Point mutations in a nanobody against a Dabb family protein

The starting design is a 125-residue nanobody (VHH) that meets its target, a Dabb family protein from an Actinomycetes bacterium, with all three CDR loops.

Starting design: EVQLLESGGGEVQPGGSLRLSCAASGFTIWMVNMSWYRQAPGKQREWVSTITYYSQLKYAESVKGRFTISRDNAKNTLYLQMSSLRAEDTAVYYCAKGEDPESDNVEDEAVMDYWGQGTLVTVKP

Target: MFRHVVNFRWNSQSSPEHVAALEEALSGLPALLPELRRYSYGSDAGINEGNYEFAVVAEFDNAEGYLAYRDNDEHARIIQTHIAPYLDSRTVVQFDFND

Structure prediction before any mutation:
């Protein structure tokens, strides 16, 4: 299986309303992408200082499934509408796994 | 077919300004990382600036404060506004399309999959 992990830190334009709208938009993606085996996202729990503020974890059978997710038009619109205007920084890690 | 067509190059006096354009076809410009590179005579091609898929703007240290990258999504066109031009800015300027919009590695030309033909900028001595 293949796992794609992204962490976001928001800029000063972010608000609880922004995050709620982002989560609502992300919730629509599994219906459009049968390649998404599992899809998890949410705000940092606030337990430790210095963490990034929001994460998306997407799982696929293989890297080709990730490419279908990456290249999907609705995914791109979500990024441009709900992520890019609010983004300070992001990090990404992608890896194969068993189990 | 992916194509990138640069324009707006020319001769300019030191301290002058130019605006470069890169008309893109065959893909949607805001769905990828888009970059400017330049190559001075006798030198290796070097990264100048990137506007990322996430709309973050990045610049080489040598051009910060003088150059501004932007794009017009309706025209599918990338721009480089150059000001306070210096003799060392003389180069052929290339626009380039990134291969993976999720990549954080935007300065390495090896991650660019399509290039324009280039447009010459000459800053007079």
């Amino acid at each position: 299986m293949f796992r794609h992990v992204v962490n976001f830190r928001w800029n000063s334009q972010s608000s609880p309303e922004h995050v709620a709208a982002l989560e609502e938009a992300l919730s629509g993606l599994p219906a459009l992408l049968p390649e998404l085996r599992r899809y998890s996202y949410g705000s940092d729990a606030g337990i430790n200082e210095g963490n990034y503020e929001f994460a998306v974890v997407a799982e696929f059978d293989n890297a080709e499934g990730y490419l279908a997710y990456r290249d999907n038009d609705e995914h791109a619109r979500i990024i441009q509408t709900h992520i890019a205007p609010y983004l300070d920084s992001r990090t990404v890690v992608q890896f194969d796994f068993n189990d | 077919e992916v194509q990138l067509l640069e324009s707006g190059g020319g001769e300019v006096q030191p301290g002058g300004s130019l605006r470069l354009s890169c008309a893109a076809s065959g893909f949607t410009i805001w769905m990828v990382n888009m970059s400017w590179y330049r190559q001075a005579p006798g030198k290796q091609r070097e990264w100048v600036s990137t506007i990322t898929y996430y709309s973050q703007l990045k610049y080489a240290e040598s051009v910060k404060g003088r150059f501004t990258i932007s794009r017009d999504n309706a025209k599918n066109t990338l721009y480089l506004q150059m000001s306070s031009l210096r003799a060392e800015d003389t180069a052929v300027y290339y626009c380039a399309k990134g291969e993976d919009p999720e990549s954080d590695n935007v300065e390495d030309e090896a991650v660019m999959d399509y290039w324009g033909q280039g447009t010459l900028v000459t800053v007079k001595p």

Numbering is sequential along each chain and follows no antibody scheme. In CDR1, W30 rests on target Q80. In CDR2, Y53, Y54 and Q56 cover a largely nonpolar patch around target I79 and L87. In CDR3, D100 forms a salt bridge with target R70, while E102 and D104 pair with target R90. All structures and effects described here come from computational prediction, not measurement.

The Y53L variant is set against the starting design, and its predicted binding is indistinguishable. Leucine keeps the tyrosine's packing against target I79 and the backbone hydrogen bond with target Q80, but leaves target A76. The aromatic ring appears dispensable, though the mutation is not kept.

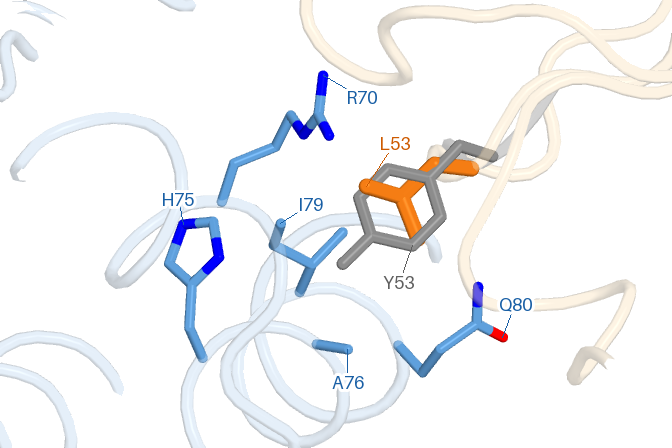
Y53L, with the old side chain in gray, the new one in orange, and target residues including A76, I79 and Q80 in blue. Only one of the repeated predictions is pictured each time, with dashes for its possible hydrogen bonds; the description keeps to bonds found in a majority of the models.

The Q56V variant, modelled with the target, is seemingly a weaker binder. Glutamine lies against target L87 and hydrogen-bonds to the backbone of target D88, whereas the valine design cannot be placed reliably. A short, branched side chain probably lacks the necessary reach and polar tip.

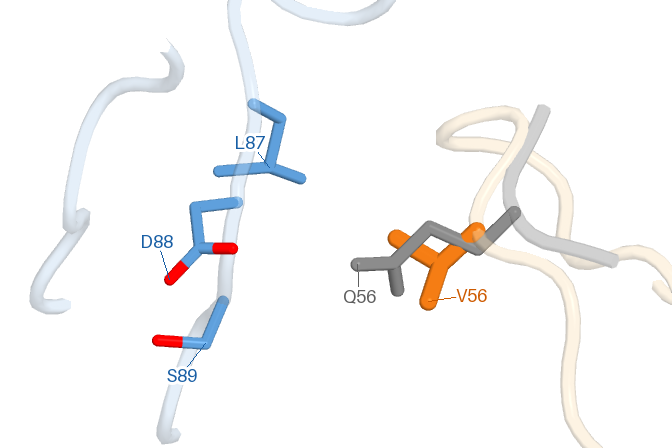
Q56V beside target L87, D88 and S89.

Per the model, binding after W30Y moves neither up nor down. Either aromatic ring lies on target Q80, and a new hydrogen bond from binder R71 to that residue brings no evident benefit. Tryptophan stays.

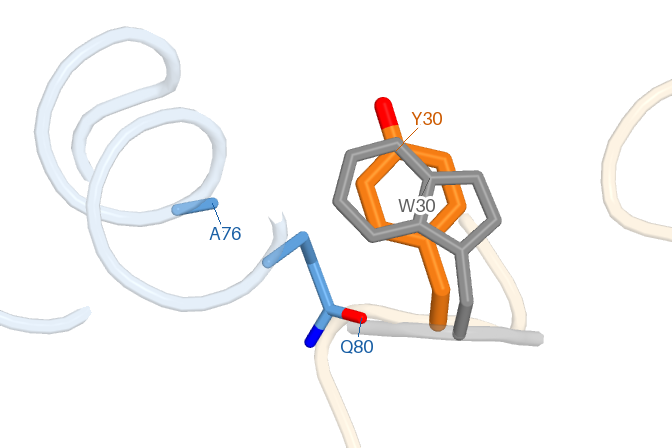
W30Y with target A76 and Q80.

After P101Q, the binder is expected to hold the target about as tightly as before. Glutamine preserves this CDR3 position's packing against target R70 and adds a hydrogen bond to target D71. The extra bond gives no net advantage, and proline remains.

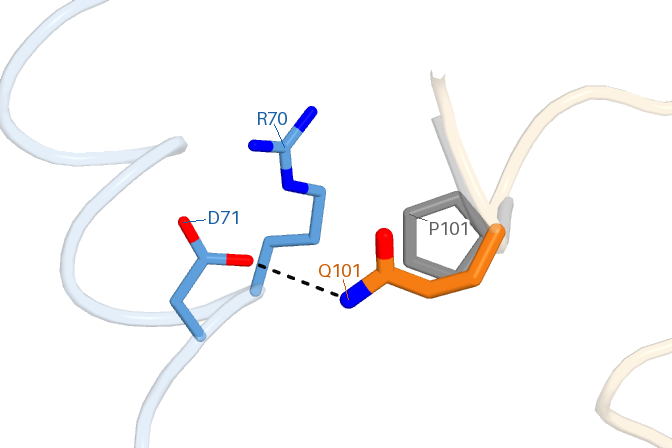
P101Q with target R70 and D71.

Compared with the starting design, P101E has inferior predicted binding. Proline leans on target R70, but glutamate yields no dependable complex, despite its potential to pair with arginine. Repulsion from target D71 or the binder's neighbouring acids may be responsible.

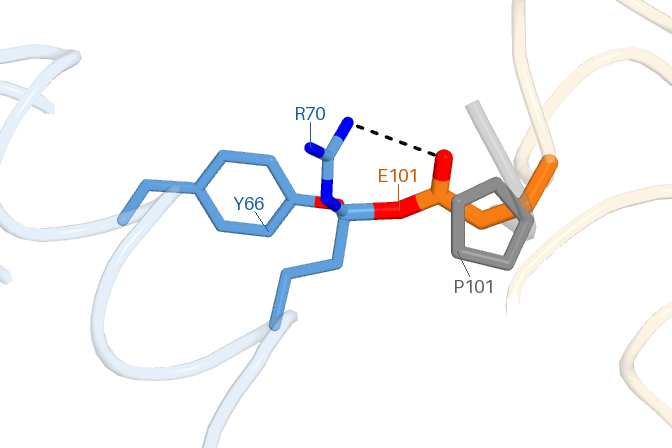
P101E near target Y66 and R70.

The Y53P variant appears in the model to be a weaker binder. Tyrosine contacts target A76, I79 and Q80, while with proline the binding geometry is uncertain. Proline restricts the backbone and may bend CDR2 away from its preferred shape.

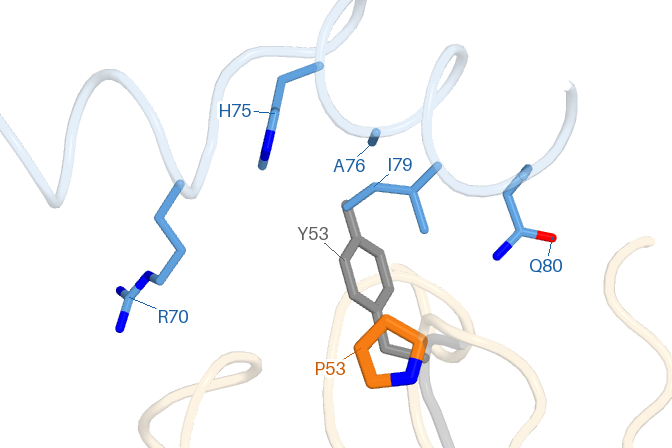
Y53P near target A76, I79 and Q80.

Computed binding moves upward after M31R. The CDR1 methionine only grazes target A76, whereas arginine forms a salt bridge with target D73 and a hydrogen bond to the backbone of target D71. Its long, positive side chain seems to turn an underused position into a polar anchor. Binder Q56 also shifts its hydrogen bond from the backbone of target D88 to that of L87. M31R becomes the best design so far.

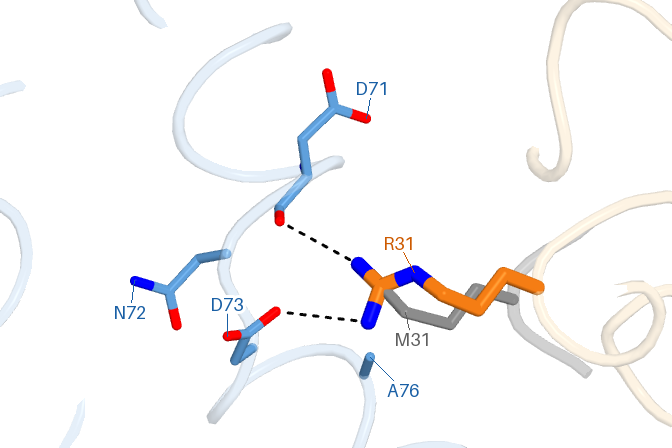
M31R with target D71, N72, D73 and A76.

With E102Q added, the binder is predicted to hold on about as tightly as the best design so far. The salt bridge to target R90 becomes a hydrogen bond, while the backbone bond to that arginine and the packing against target Y66 and R70 persist. A neutral polar group apparently suffices, but E102 is retained.

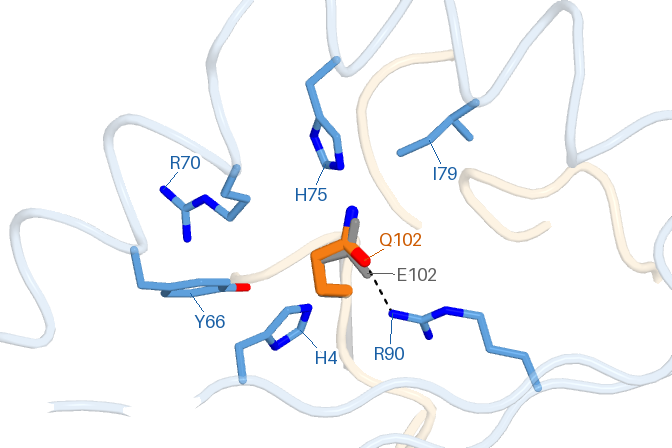
E102Q among target H4, Y66, R70 and R90.

P101Q, now made on the M31R background, is set against the best design so far, and its predicted binding is inferior. Like proline, glutamine lies against target R70, and here it bonds to that residue's backbone. Binder E102 loses its packing with target R70, and binder D104 its hydrogen bond to the backbone of target V92. These losses may explain why a previously neutral mutation now carries a cost.

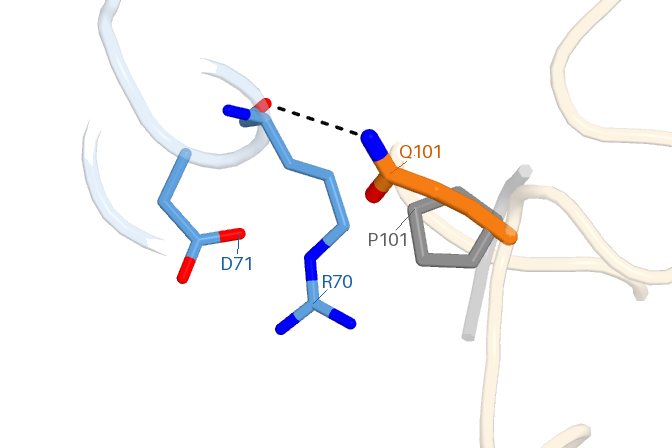
P101Q beside target R70 and D71.

The modelled E102D variant seems no different as a binder. The shorter aspartate keeps both the salt bridge and the backbone hydrogen bond with target R90, and trades packing against target Y66 and R70 for a hydrogen bond to that tyrosine. Either acid appears to serve, and the mutation is not adopted.

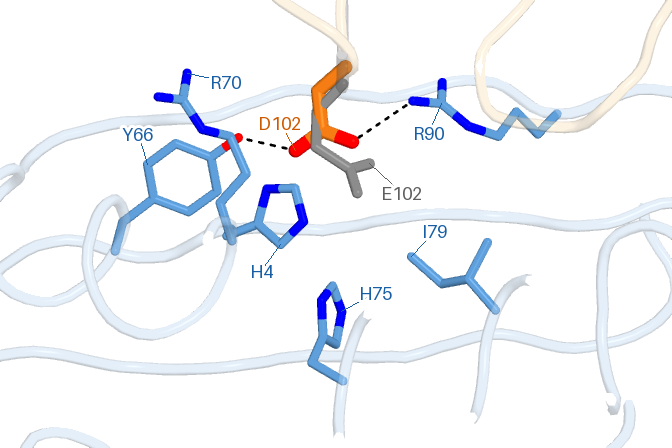
E102D among target H4, Y66, R70 and R90.

Per the model, binding after E102K moves sharply downward. Glutamate sits by target R70 and R90, and no credible complex emerges with lysine. Since the neutral amide is tolerated, the likely problem is a positive charge placed beside two arginines, more than the loss of a salt bridge.

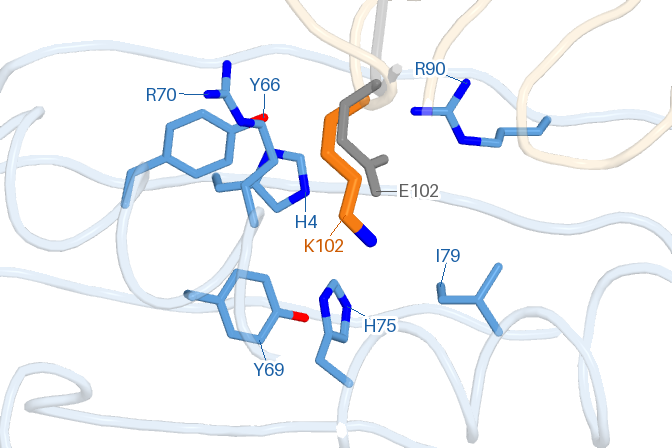
E102K near target Y66, Y69, R70 and R90.

After Y54A, the binder is expected to hold on far more loosely than the best design so far. Tyrosine nestles against target I79, I83, L87 and R90, while the alanine design has no well-defined placement. A methyl group presumably leaves this mostly hydrophobic patch unfilled.

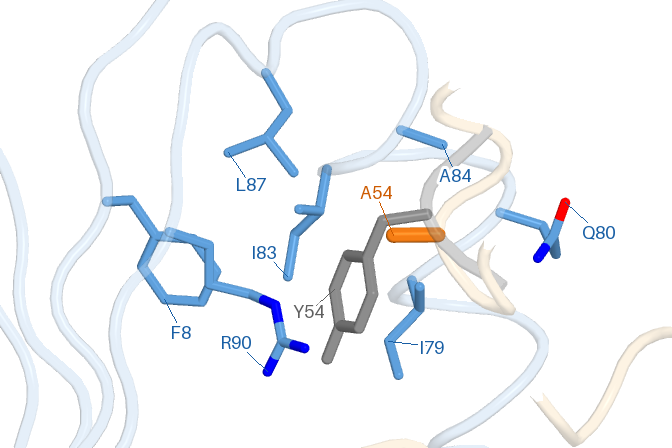
Y54A with target I79, I83, L87 and R90.

Set against the best design so far, Y54I is far inferior in predicted binding. The tyrosine's contacts again give way to an uncertain complex. Hydrophobicity alone therefore seems insufficient, and the ring's length, flat face or hydroxyl may be what the site requires.

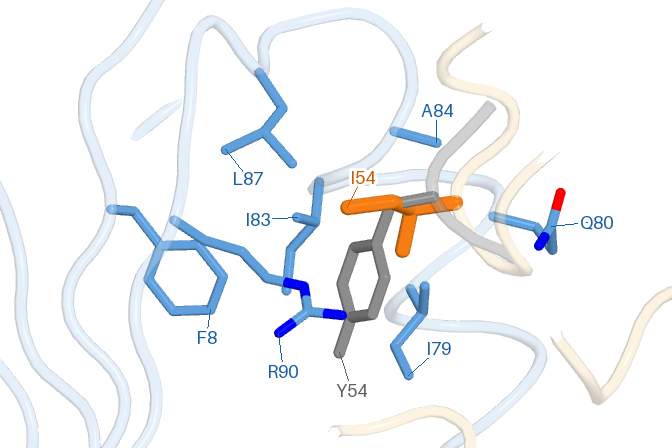
Y54I with target I79, I83, L87 and R90.

The Y53A variant, modelled in the complex, is seemingly a stronger binder. Alanine only brushes target I79 and Q80, giving up the tyrosine's packing and backbone hydrogen bond. Meanwhile binder R31 settles against target A76, and binder D100 replaces E102 in packing against target R70. Removing bulk may let neighbouring residues seat better without proline's backbone constraint, although leucine and proline were tried only before M31R. M31R+Y53A becomes the best design so far.

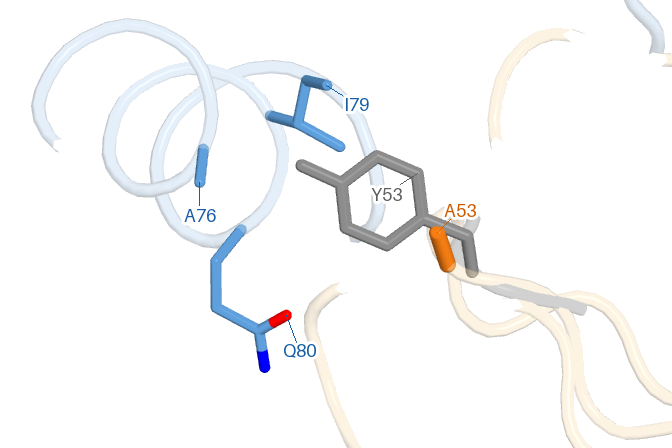
Y53A beside target A76, I79 and Q80.

Relative to that design, computed binding falls steeply after D100A. Aspartate forms a salt bridge with target R70, hydrogen-bonds to target Y66 and packs against both. Alanine keeps only the packing with the arginine. Binder P101 also takes over the backbone bond to target R90 from E102, and binder D104 loses its packing with target V92. The carboxylate probably anchors CDR3 as a whole.

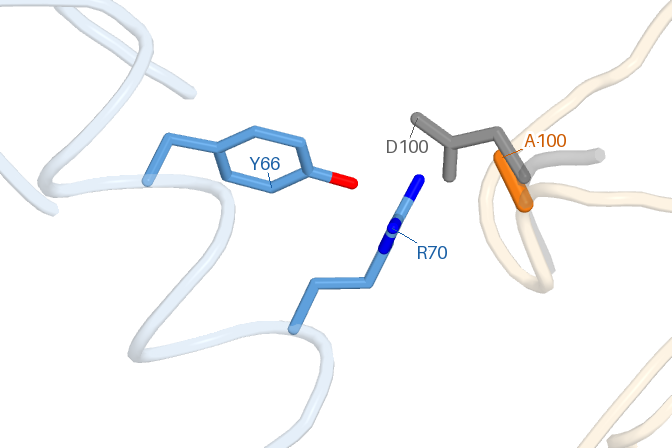
D100A with target Y66 and R70.

After E99D, the binder is predicted to hold on about as tightly as the best design so far. Both acids make only glancing contact with target R70, so shortening this CDR3 side chain presumably changes little. E99 stays.

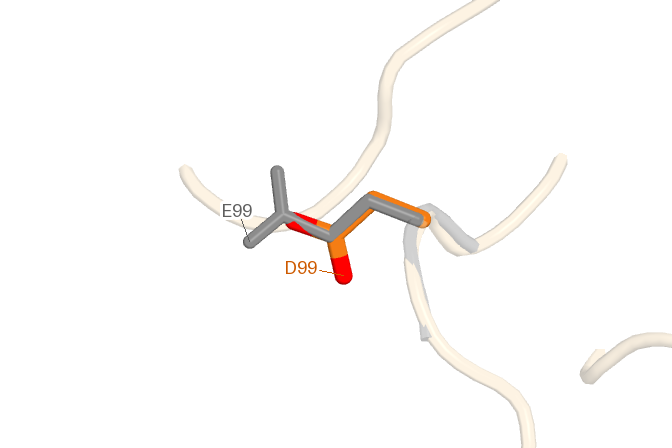
E99D, with no target residue close enough to be drawn.

The best design overall is M31R+Y53A. Its predicted binding is far better than that of the starting design, and its interface is modelled with moderate confidence.

Final design: EVQLLESGGGEVQPGGSLRLSCAASGFTIWRVNMSWYRQAPGKQREWVSTITAYSQLKYAESVKGRFTISRDNAKNTLYLQMSSLRAEDTAVYYCAKGEDPESDNVEDEAVMDYWGQGTLVTVKP

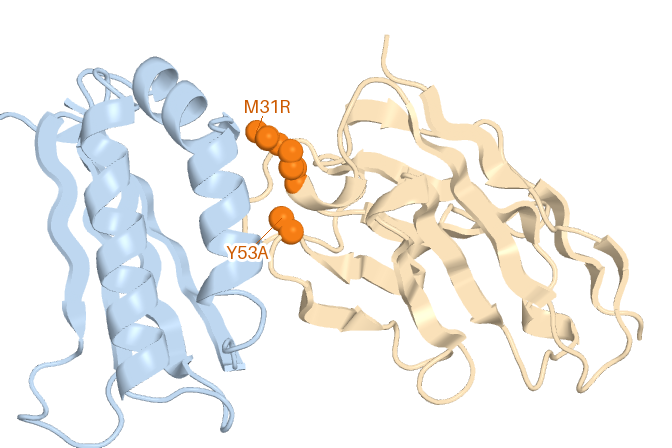
The final complex, with the target in pale blue, the binder in pale orange, and the side chains changed by M31R+Y53A as orange spheres.

The predictions favor a binder that combines an aromatic anchor with well-placed charges. Binder position 54 prefers tyrosine against target I79, I83, L87 and R90, and position 56 prefers glutamine, which can reach the target backbone. Aspartate at binder position 100 suits target Y66 and R70, while position 102 accepts glutamate, aspartate or glutamine beside target R90. Binder D104 also pairs with that arginine, though it was never varied. Arginine at binder position 31 engages target D71 and D73, and alongside it a small alanine is favored at 53. Position 30 takes either tryptophan or tyrosine.

The predictions disfavor a positive charge at binder position 102, alanine at 100, alanine or isoleucine at 54, valine at 56 and proline at 53. At 101 they favor keeping proline, since glutamate is costly there, as is glutamine once binder R31 is present.